The target is a SnoaL-like domain protein from Shimia.

Target sequence: MLSSMTAFFAAWSETDAAKRADALESTMAETFSYCDPNAAESIGDLETLNSYIGLFIQYAPGATAAVVNCSATQGHHRVTVAFRMADGSEKLGQYFVELDAEGRVTRMVGFAGLGEPE

Starting nanobody, numbered sequentially rather than by an antibody scheme: QVQLQESGGGLVQAGGSLRLSCAASGRTSRIVTVGWFRQAPGKEREFVAAILLRLDLSYDADSVKGRFAISRDNAKNTVYLQMNSLKPEDTAVYYCAAAPQIVPAIDREEYDYWGQGTQVTVSS

In silico complex, binder last:
Amino acid sequence: MLSSMTAFFAAWSETDAAKRADALESTMAETFSYCDPNAAESIGDLETLNSYIGLFIQYAPGATAAVVNCSATQGHHRVTVAFRMADGSEKLGQYFVELDAEGRVTRMVGFAGLGEPE
Amino acid sequence: QVQLQESGGGLVQAGGSLRLSCAASGRTSRIVTVGWFRQAPGKEREFVAAILLRLDLSYDADSVKGRFAISRDNAKNTVYLQMNSLKPEDTAVYYCAAAPQIVPAIDREEYDYWGQGTQVTVSS
Repeated sequence: MLSSMTAFFAAWSETDAAKRADALESTMAETFSYCDPNAAESIGDLETLNSYIGLFIQYAPGATAAVVNCSATQGHHRVTVAFRMADGSEKLGQYFVELDAEGRVTRMVGFAGLGEPE
Repeated sequence: QVQLQESGGGLVQAGGSLRLSCAASGRTSRIVTVGWFRQAPGKEREFVAAILLRLDLSYDADSVKGRFAISRDNAKNTVYLQMNSLKPEDTAVYYCAAAPQIVPAIDREEYDYWGQGTQVTVSS
């Protein structure tokens, strides 16, 4: 059960940058990497991650992100996330997630969609 | 290398409509953000609208909200600016710009690639 993922994705609808920073600090390990298809490079610091999420919120005000499924193999997690836009539309994605011994995120890799077979 | 080419500008009467196109060529799969800016004579280039291509999410300047709409085709190689209810103060050269990441929409210095511009003239 990944309470850190619930907190992480709650940050994607938090418009107050300071509250968002606090949430990320409690969720991310001191050393971490984050990437997804919309970032040019992987992100390894809280200030950059907070700003990146803030830019998403600027383009998608009122959107929420929620974990809708999770599975694990020896500490390697696959997390399915639903991004629900203010107009009611929904986009699904998946994240590969690694945690430290305290349950904080050390690595996140985001993927668009569910990886349907071709 | 990404190249951008605007088209669709021209002369139109106040209240009319135009649709601008921004065609991208080269390494287009790297483009994440596309924006439209405009520059009237003697003024600084100002933000009009931007779109996140993969997410199909957009952000409009207050001065054009409700009148202009940015969109993209399904191939994501062409971005459009639909301009309705045009006013003489919309007269400007319109520029398409692109960045390989999500950027603050209004900050023109964050965009890496720029087109040559297309003239829009709105007569009274």

All structures and binding effects here are computed predictions, not lab measurements.

## Positions 58, 59 and 102

Does S58T/Y59L/I102L change the binder's hold on the target? Yes, it is predicted to hold on better.

In the binder's CDR3 loop, Leu102 keeps isoleucine's contacts with target Tyr52, Leu55 and Tyr59, adds Phe56, and makes a backbone-to-backbone hydrogen bond with Asn38. Leucine's shape may suit this hydrophobic patch better, though the swaps aren't tested separately. The two in CDR2 leave their own contacts unchanged. This mutant becomes the baseline.

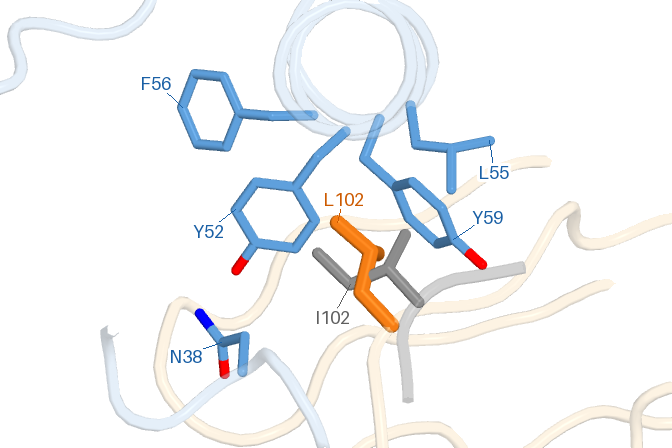
I102L beside target Asn38, Tyr52 and Phe56, with the old side chain gray, the new one orange and the target blue. The close-ups each come from a single predicted structure, whose polar contacts are dashed; the discussion ignores those that don't recur across predictions.

## Positions 33, 55 and 57

How should T33I/L55F/L57F rank against the baseline? Below it in predicted binding.

Binder Ile33 now rests on target Tyr59, while the new rings at 55 and 57 add target Phe83 and Phe56, respectively. These extra contacts don't explain the decline, and the baseline stays.

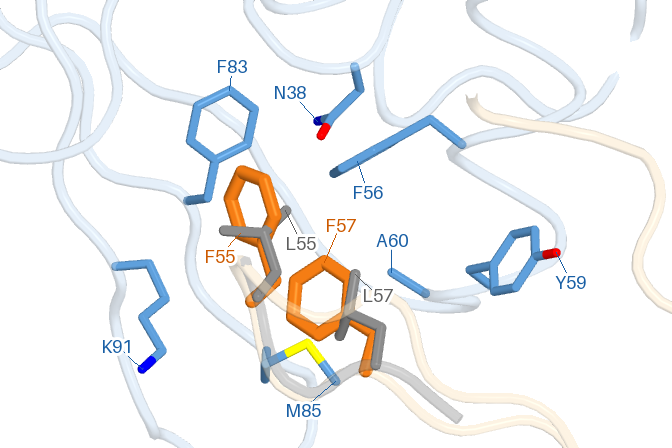
L57F and L55F near target Phe56, Tyr59 and Phe83.

## Positions 33, 52 and 104

What should we expect from T33R/L52A/P104L? Probably much weaker binding, with no reliable predicted placement.

In the baseline, binder Leu52 lies against target Tyr59, and binder Pro104 against target Leu55. Trimming Leu52 while putting a bulky, charged arginine near the same tyrosine may disrupt that packing.

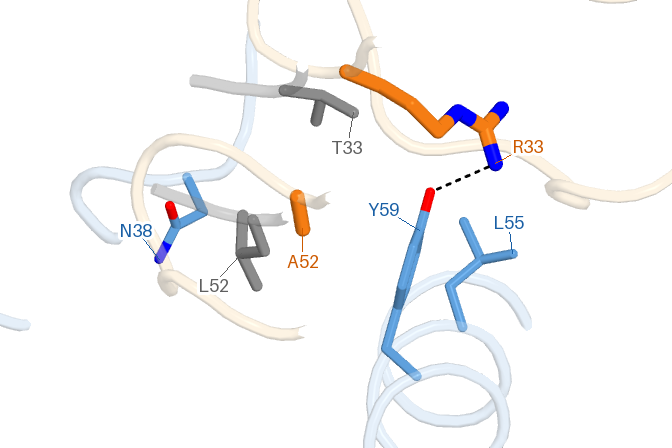
L52A and T33R around target Tyr59.

## Positions 55, 101 and 104

If we swap in L55F/Q101E/P104D, does the hold change? Yes, the modelled hold improves.

Binder Phe55 keeps leucine's contacts with target Phe56 and Lys91 and also reaches Phe83 and Met85, natural partners for an aromatic ring. Binder Glu101 stays on target Ala40, hydrogen-bonds to its backbone and adds Ala39. Binder Asp104 touches target Leu55, as proline does. All three swaps join the baseline and share the credit.

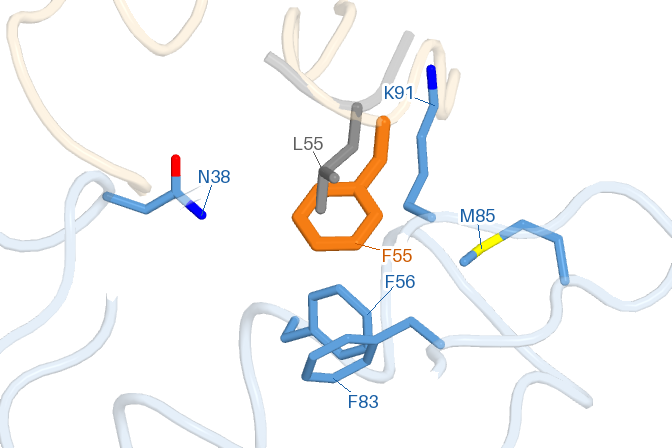
L55F among target Phe56, Phe83, Met85 and Lys91.

## Positions 32, 57 and 103

Where does V32A/L57I/V103P rank? Far below the baseline in predicted binding, and its position on the target is uncertain.

Binder Val103 normally hydrogen-bonds through its backbone to target Tyr59. Proline constrains the backbone and lacks an amide hydrogen, so it could disturb this arrangement. Shortening binder Val32 may also cost its contact with target Asn38.

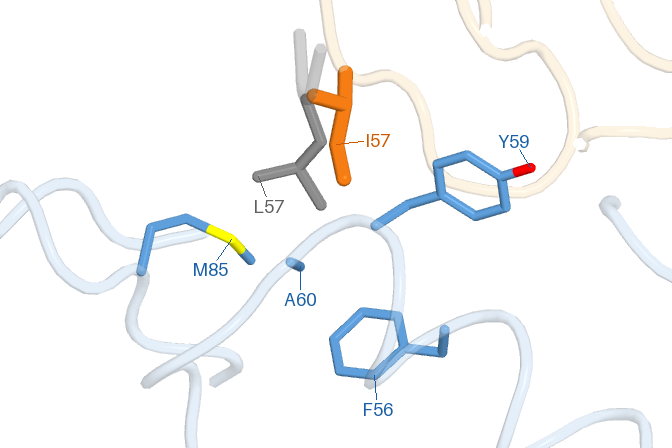
L57I near target Phe56, Tyr59, Ala60 and Met85.

## Positions 55, 57 and 59

What is the expected outcome of F55L/L57I/L59Y? A large drop in computed binding.

Binder Leu55 gives up phenylalanine's hydrophobic packing, making only a backbone hydrogen bond to target Lys91. Binder Ile57 loses target Ala60 and Met85, while position 59 keeps its partners. Thinner packing across CDR2 is a plausible cause.

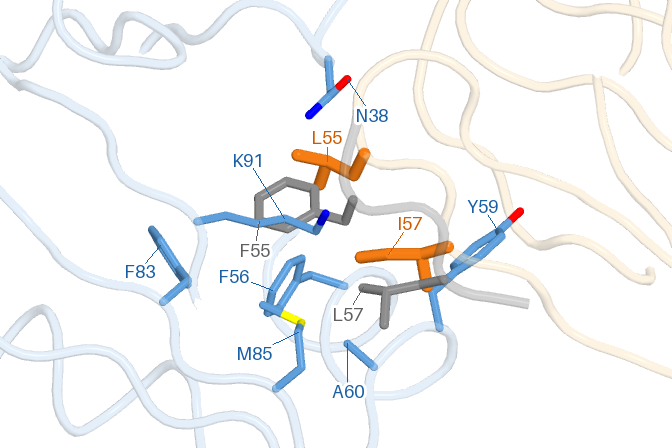
L57I and F55L near target Phe56, Met85 and Lys91.

## Positions 32, 54 and 59

Does V32S/R54F/L59F hold the target any differently? Yes, its predicted hold is far weaker.

Binder Ser32 trades packing on target Asn38 for a hydrogen bond. Binder Phe54 settles against target Lys91 and Ala112, which arginine only grazes. However, binder positions 59 and 55 lose target Gln58 and Met85, respectively, and the losses may outweigh the gains.

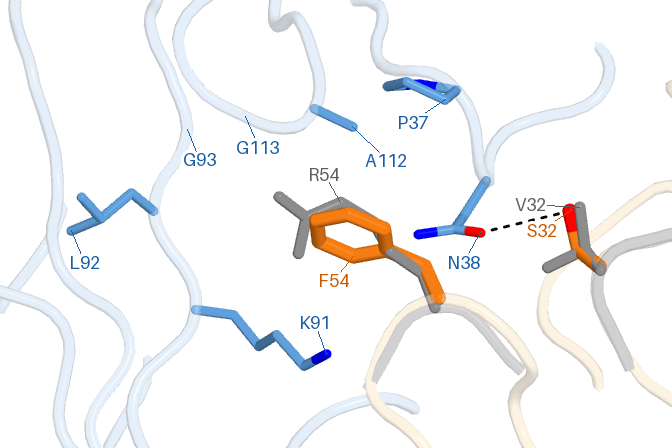
R54F and V32S near target Asn38, Lys91 and Ala112.

## Positions 57 and 59

How does L57F/L59Y compare with the baseline? It ranks far lower in modelled binding.

Both rings keep the leucines' partners, but binder Phe55 loses target Phe56 and Met85. Bulk here may push a useful neighbor out of place.

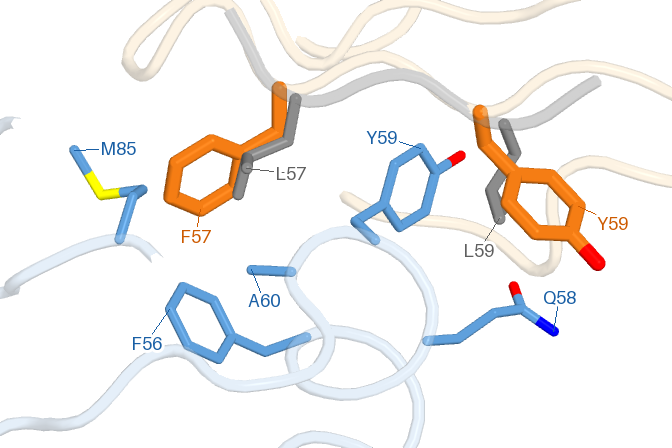
L57F and L59Y beside target Phe56, Gln58 and Tyr59.

## Positions 57 and 58

What does the prediction say about L57V/T58W? Probably improved binding.

The smaller binder Val57 lets go of target Phe56 but keeps Tyr59, Ala60 and Met85. Binder Trp58, like threonine, only brushes target Tyr59. Meanwhile, binder Thr33, Ala50 and Ala105 all close in on that tyrosine, suggesting a snugger overall fit. Both swaps enter the baseline.

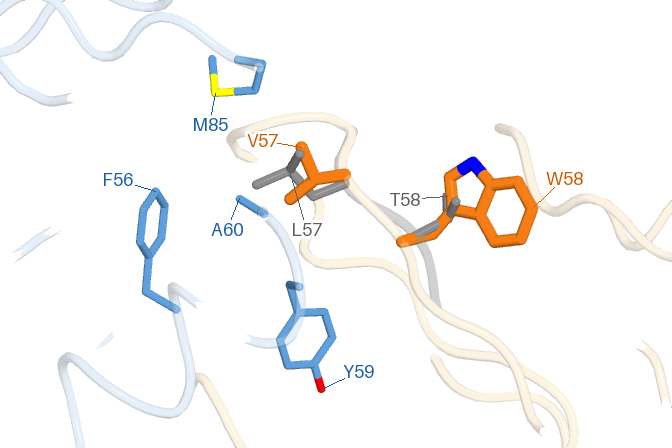
L57V and T58W near target Tyr59, Ala60 and Met85.

## Positions 102 and 103

Does L102Y/V103I alter the binder's grip? Yes, it is predicted to loosen greatly.

Binder Tyr102 engages target Asn38 more but loses target Tyr59, while binder Ile103 preserves the backbone hydrogen bond. Binder Ala50 and Asp104 also lose their packing, so the ring may be too large for leucine's space.

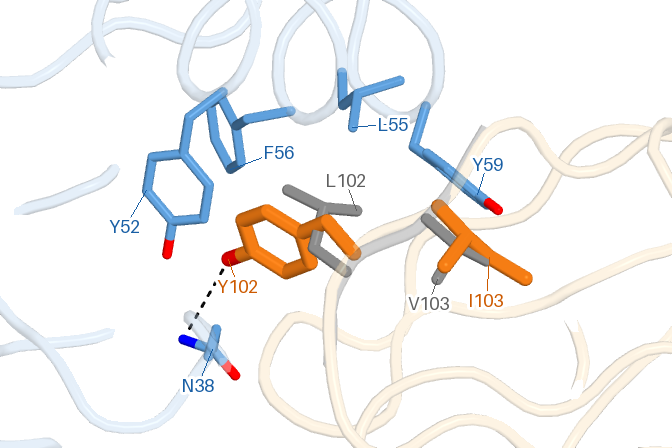
L102Y and V103I near target Asn38, Leu55 and Tyr59.

## Positions 57, 101 and 103

Where should V57Y/E101R/V103R be placed? Far below the baseline in computed binding.

Binder Tyr57 adds target Phe56, and binder Arg101 hydrogen-bonds to the target backbone at Ala39 and Ala40. But binder Arg103 loses the hydrogen bond to target Tyr59, binder Arg54 loses one to target Leu92, and binder Phe55 leaves target Met85. Three larger side chains may unsettle the fit.

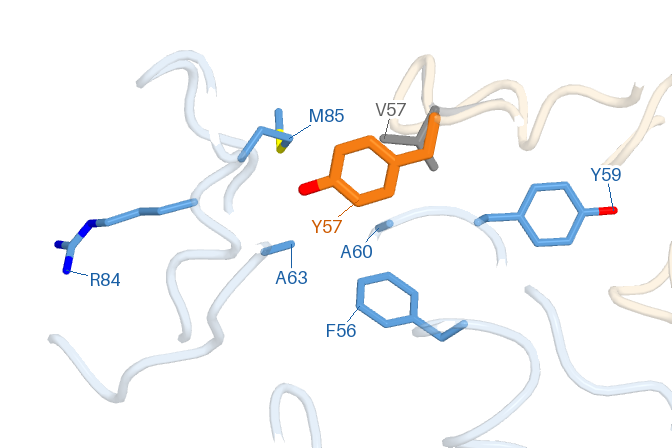
V57Y among target Phe56, Tyr59, Ala60 and Met85.

## Positions 54, 102 and 111

What is expected of R54H/L102F/Y111E? Sharply diminished binding in the prediction.

Binder Phe102 loses target Tyr59, echoing tyrosine at this position, and binder Asp104 again leaves target Leu55. That strengthens the suspicion about rings here, although binder His54 also drops the bond to target Leu92. Binder Glu111 makes no lasting contact.

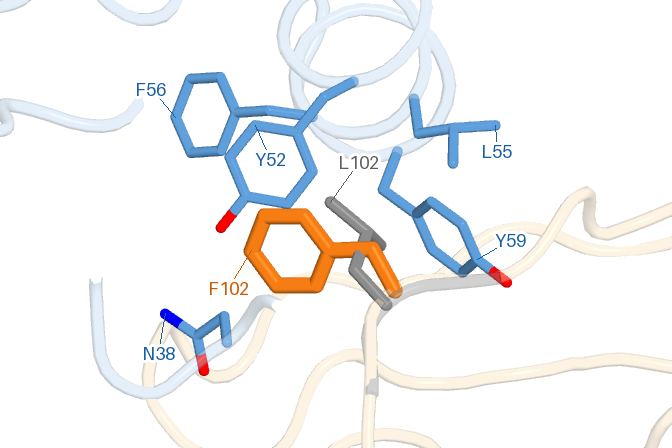
L102F beside target Asn38, Tyr52 and Tyr59.

## Positions 55 and 104

With F55R/D104Y, does the binder hold on differently? Yes, predicted binding falls steeply, and no dependable complex emerges.

Arginine would bring charge to the largely hydrophobic patch that binder Phe55 covers, and tyrosine could crowd target Leu55. Either might be responsible.

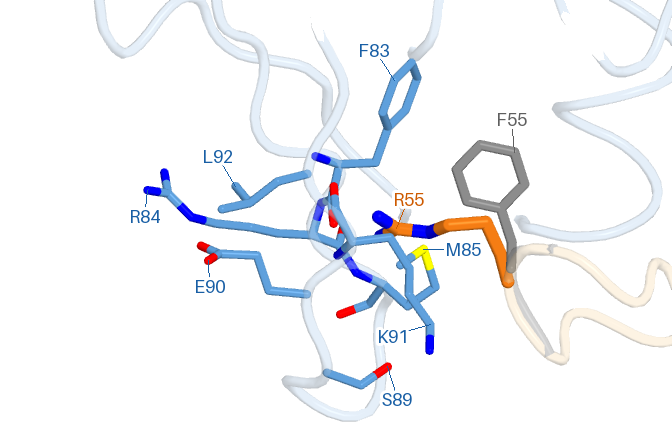
F55R laid onto the baseline's pose, near target Phe83, Met85 and Lys91.

## Positions 33, 54 and 111

How should T33L/R54K/Y111K rank? Far below the baseline in predicted binding, without a trustworthy bound structure.

In the baseline, binder Thr33 sits against target Tyr59, and binder Arg54 bonds to the backbone of target Leu92. The swaps could disturb both, but the cause remains unresolved.

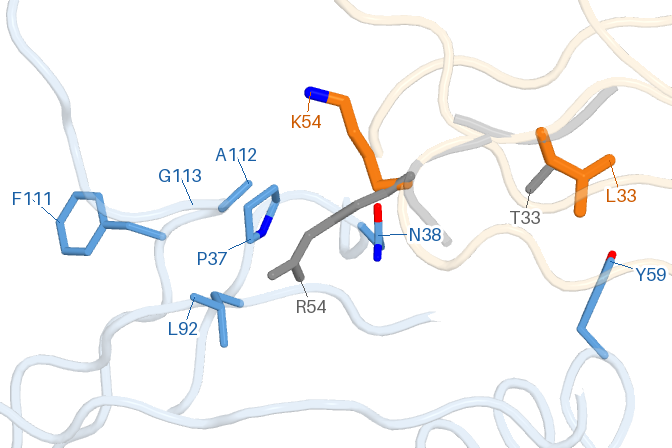
R54K and T33L laid onto the baseline's pose, near target Tyr59, Leu92 and Ala112.

## Positions 51 and 54

What outcome should I51Y/R54S have? Predicted binding is about the same.

Binder Ser54 exchanges arginine's contacts with target Leu92 and Ala112 for a hydrogen bond to Asn38, perhaps an even trade. Binder position 51 still only skims target Tyr59. Neither swap is kept.

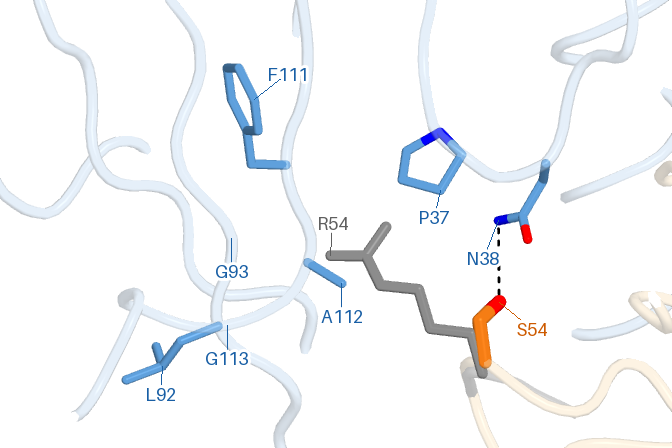
R54S near target Asn38, Leu92 and Ala112.

## Positions 55, 104 and 111

Does F55L/D104N/Y111F change the hold? Yes, the modelled hold weakens.

Binder Leu55 retains target Phe56 and Lys91 but falls short of Phe83 and Met85, which may explain part of the decline. Binder Asn104 stays on target Leu55, binder Phe111 has no consistent partner, and binder Arg54 loses its hydrogen bond.

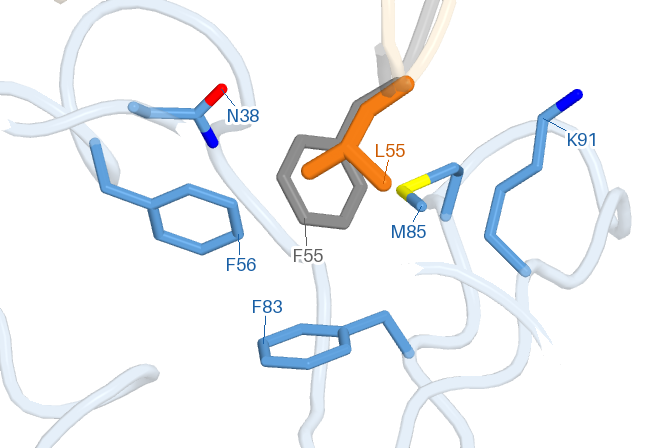
F55L near target Phe56, Phe83, Met85 and Lys91.

## Positions 55 and 59

Where does F55M/L59V stand against the baseline? Roughly level in predicted binding.

Binder Met55 reaches all of phenylalanine's partners, suggesting that hydrophobic reach matters more than a ring. Binder Val59 loses target Gln58, which gains a hydrogen bond with binder Asp104. The baseline stays.

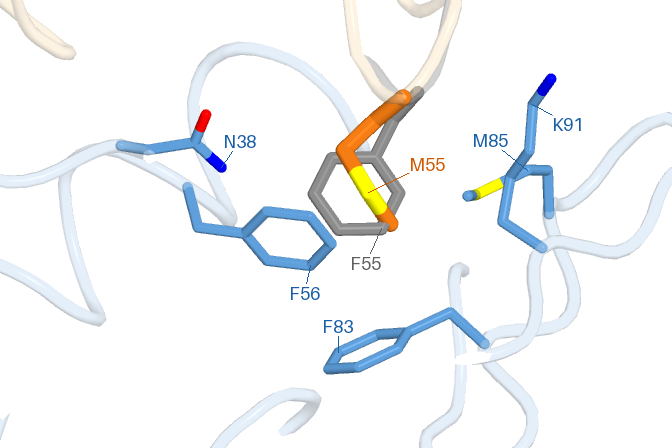
F55M near target Phe56, Phe83, Met85 and Lys91.

## What this target wants

The best design carries L55F/L57V/S58W/Y59L/Q101E/I102L/P104D. It is predicted to bind far better than the start, with a confidently modelled interface.

Its sequence: QVQLQESGGGLVQAGGSLRLSCAASGRTSRIVTVGWFRQAPGKEREFVAAILLRFDVWLDADSVKGRFAISRDNAKNTVYLQMNSLKPEDTAVYYCAAAPELVDAIDREEYDYWGQGTQVTVSS

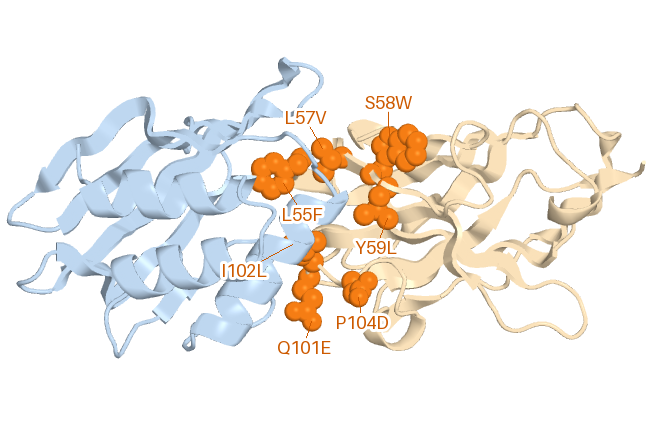
The whole complex, with the target pale blue, the binder pale orange and changed side chains as orange spheres.

The predictions favor surrounding target Tyr59 with small to medium, mostly nonpolar side chains: binder Thr33, Ala50, Leu52, Val57, Leu59, Leu102 and Ala105. Binder position 55 does best with phenylalanine or methionine, long enough to reach target Phe83 and Met85.

In CDR3, they favor Glu101, Leu102 and Val103, which hydrogen-bond to target Ala40, Asn38 and Tyr59, respectively. Binder Val32 also rests on Asn38, and position 54 accepts arginine or serine, each finding a hydrogen bond.

They disfavor mutants with aromatic rings at binder positions 57, 59 or 102, arginine or a return to leucine at 55, and proline or arginine at 103. Because every mutant combines swaps, these single-position preferences remain inferences.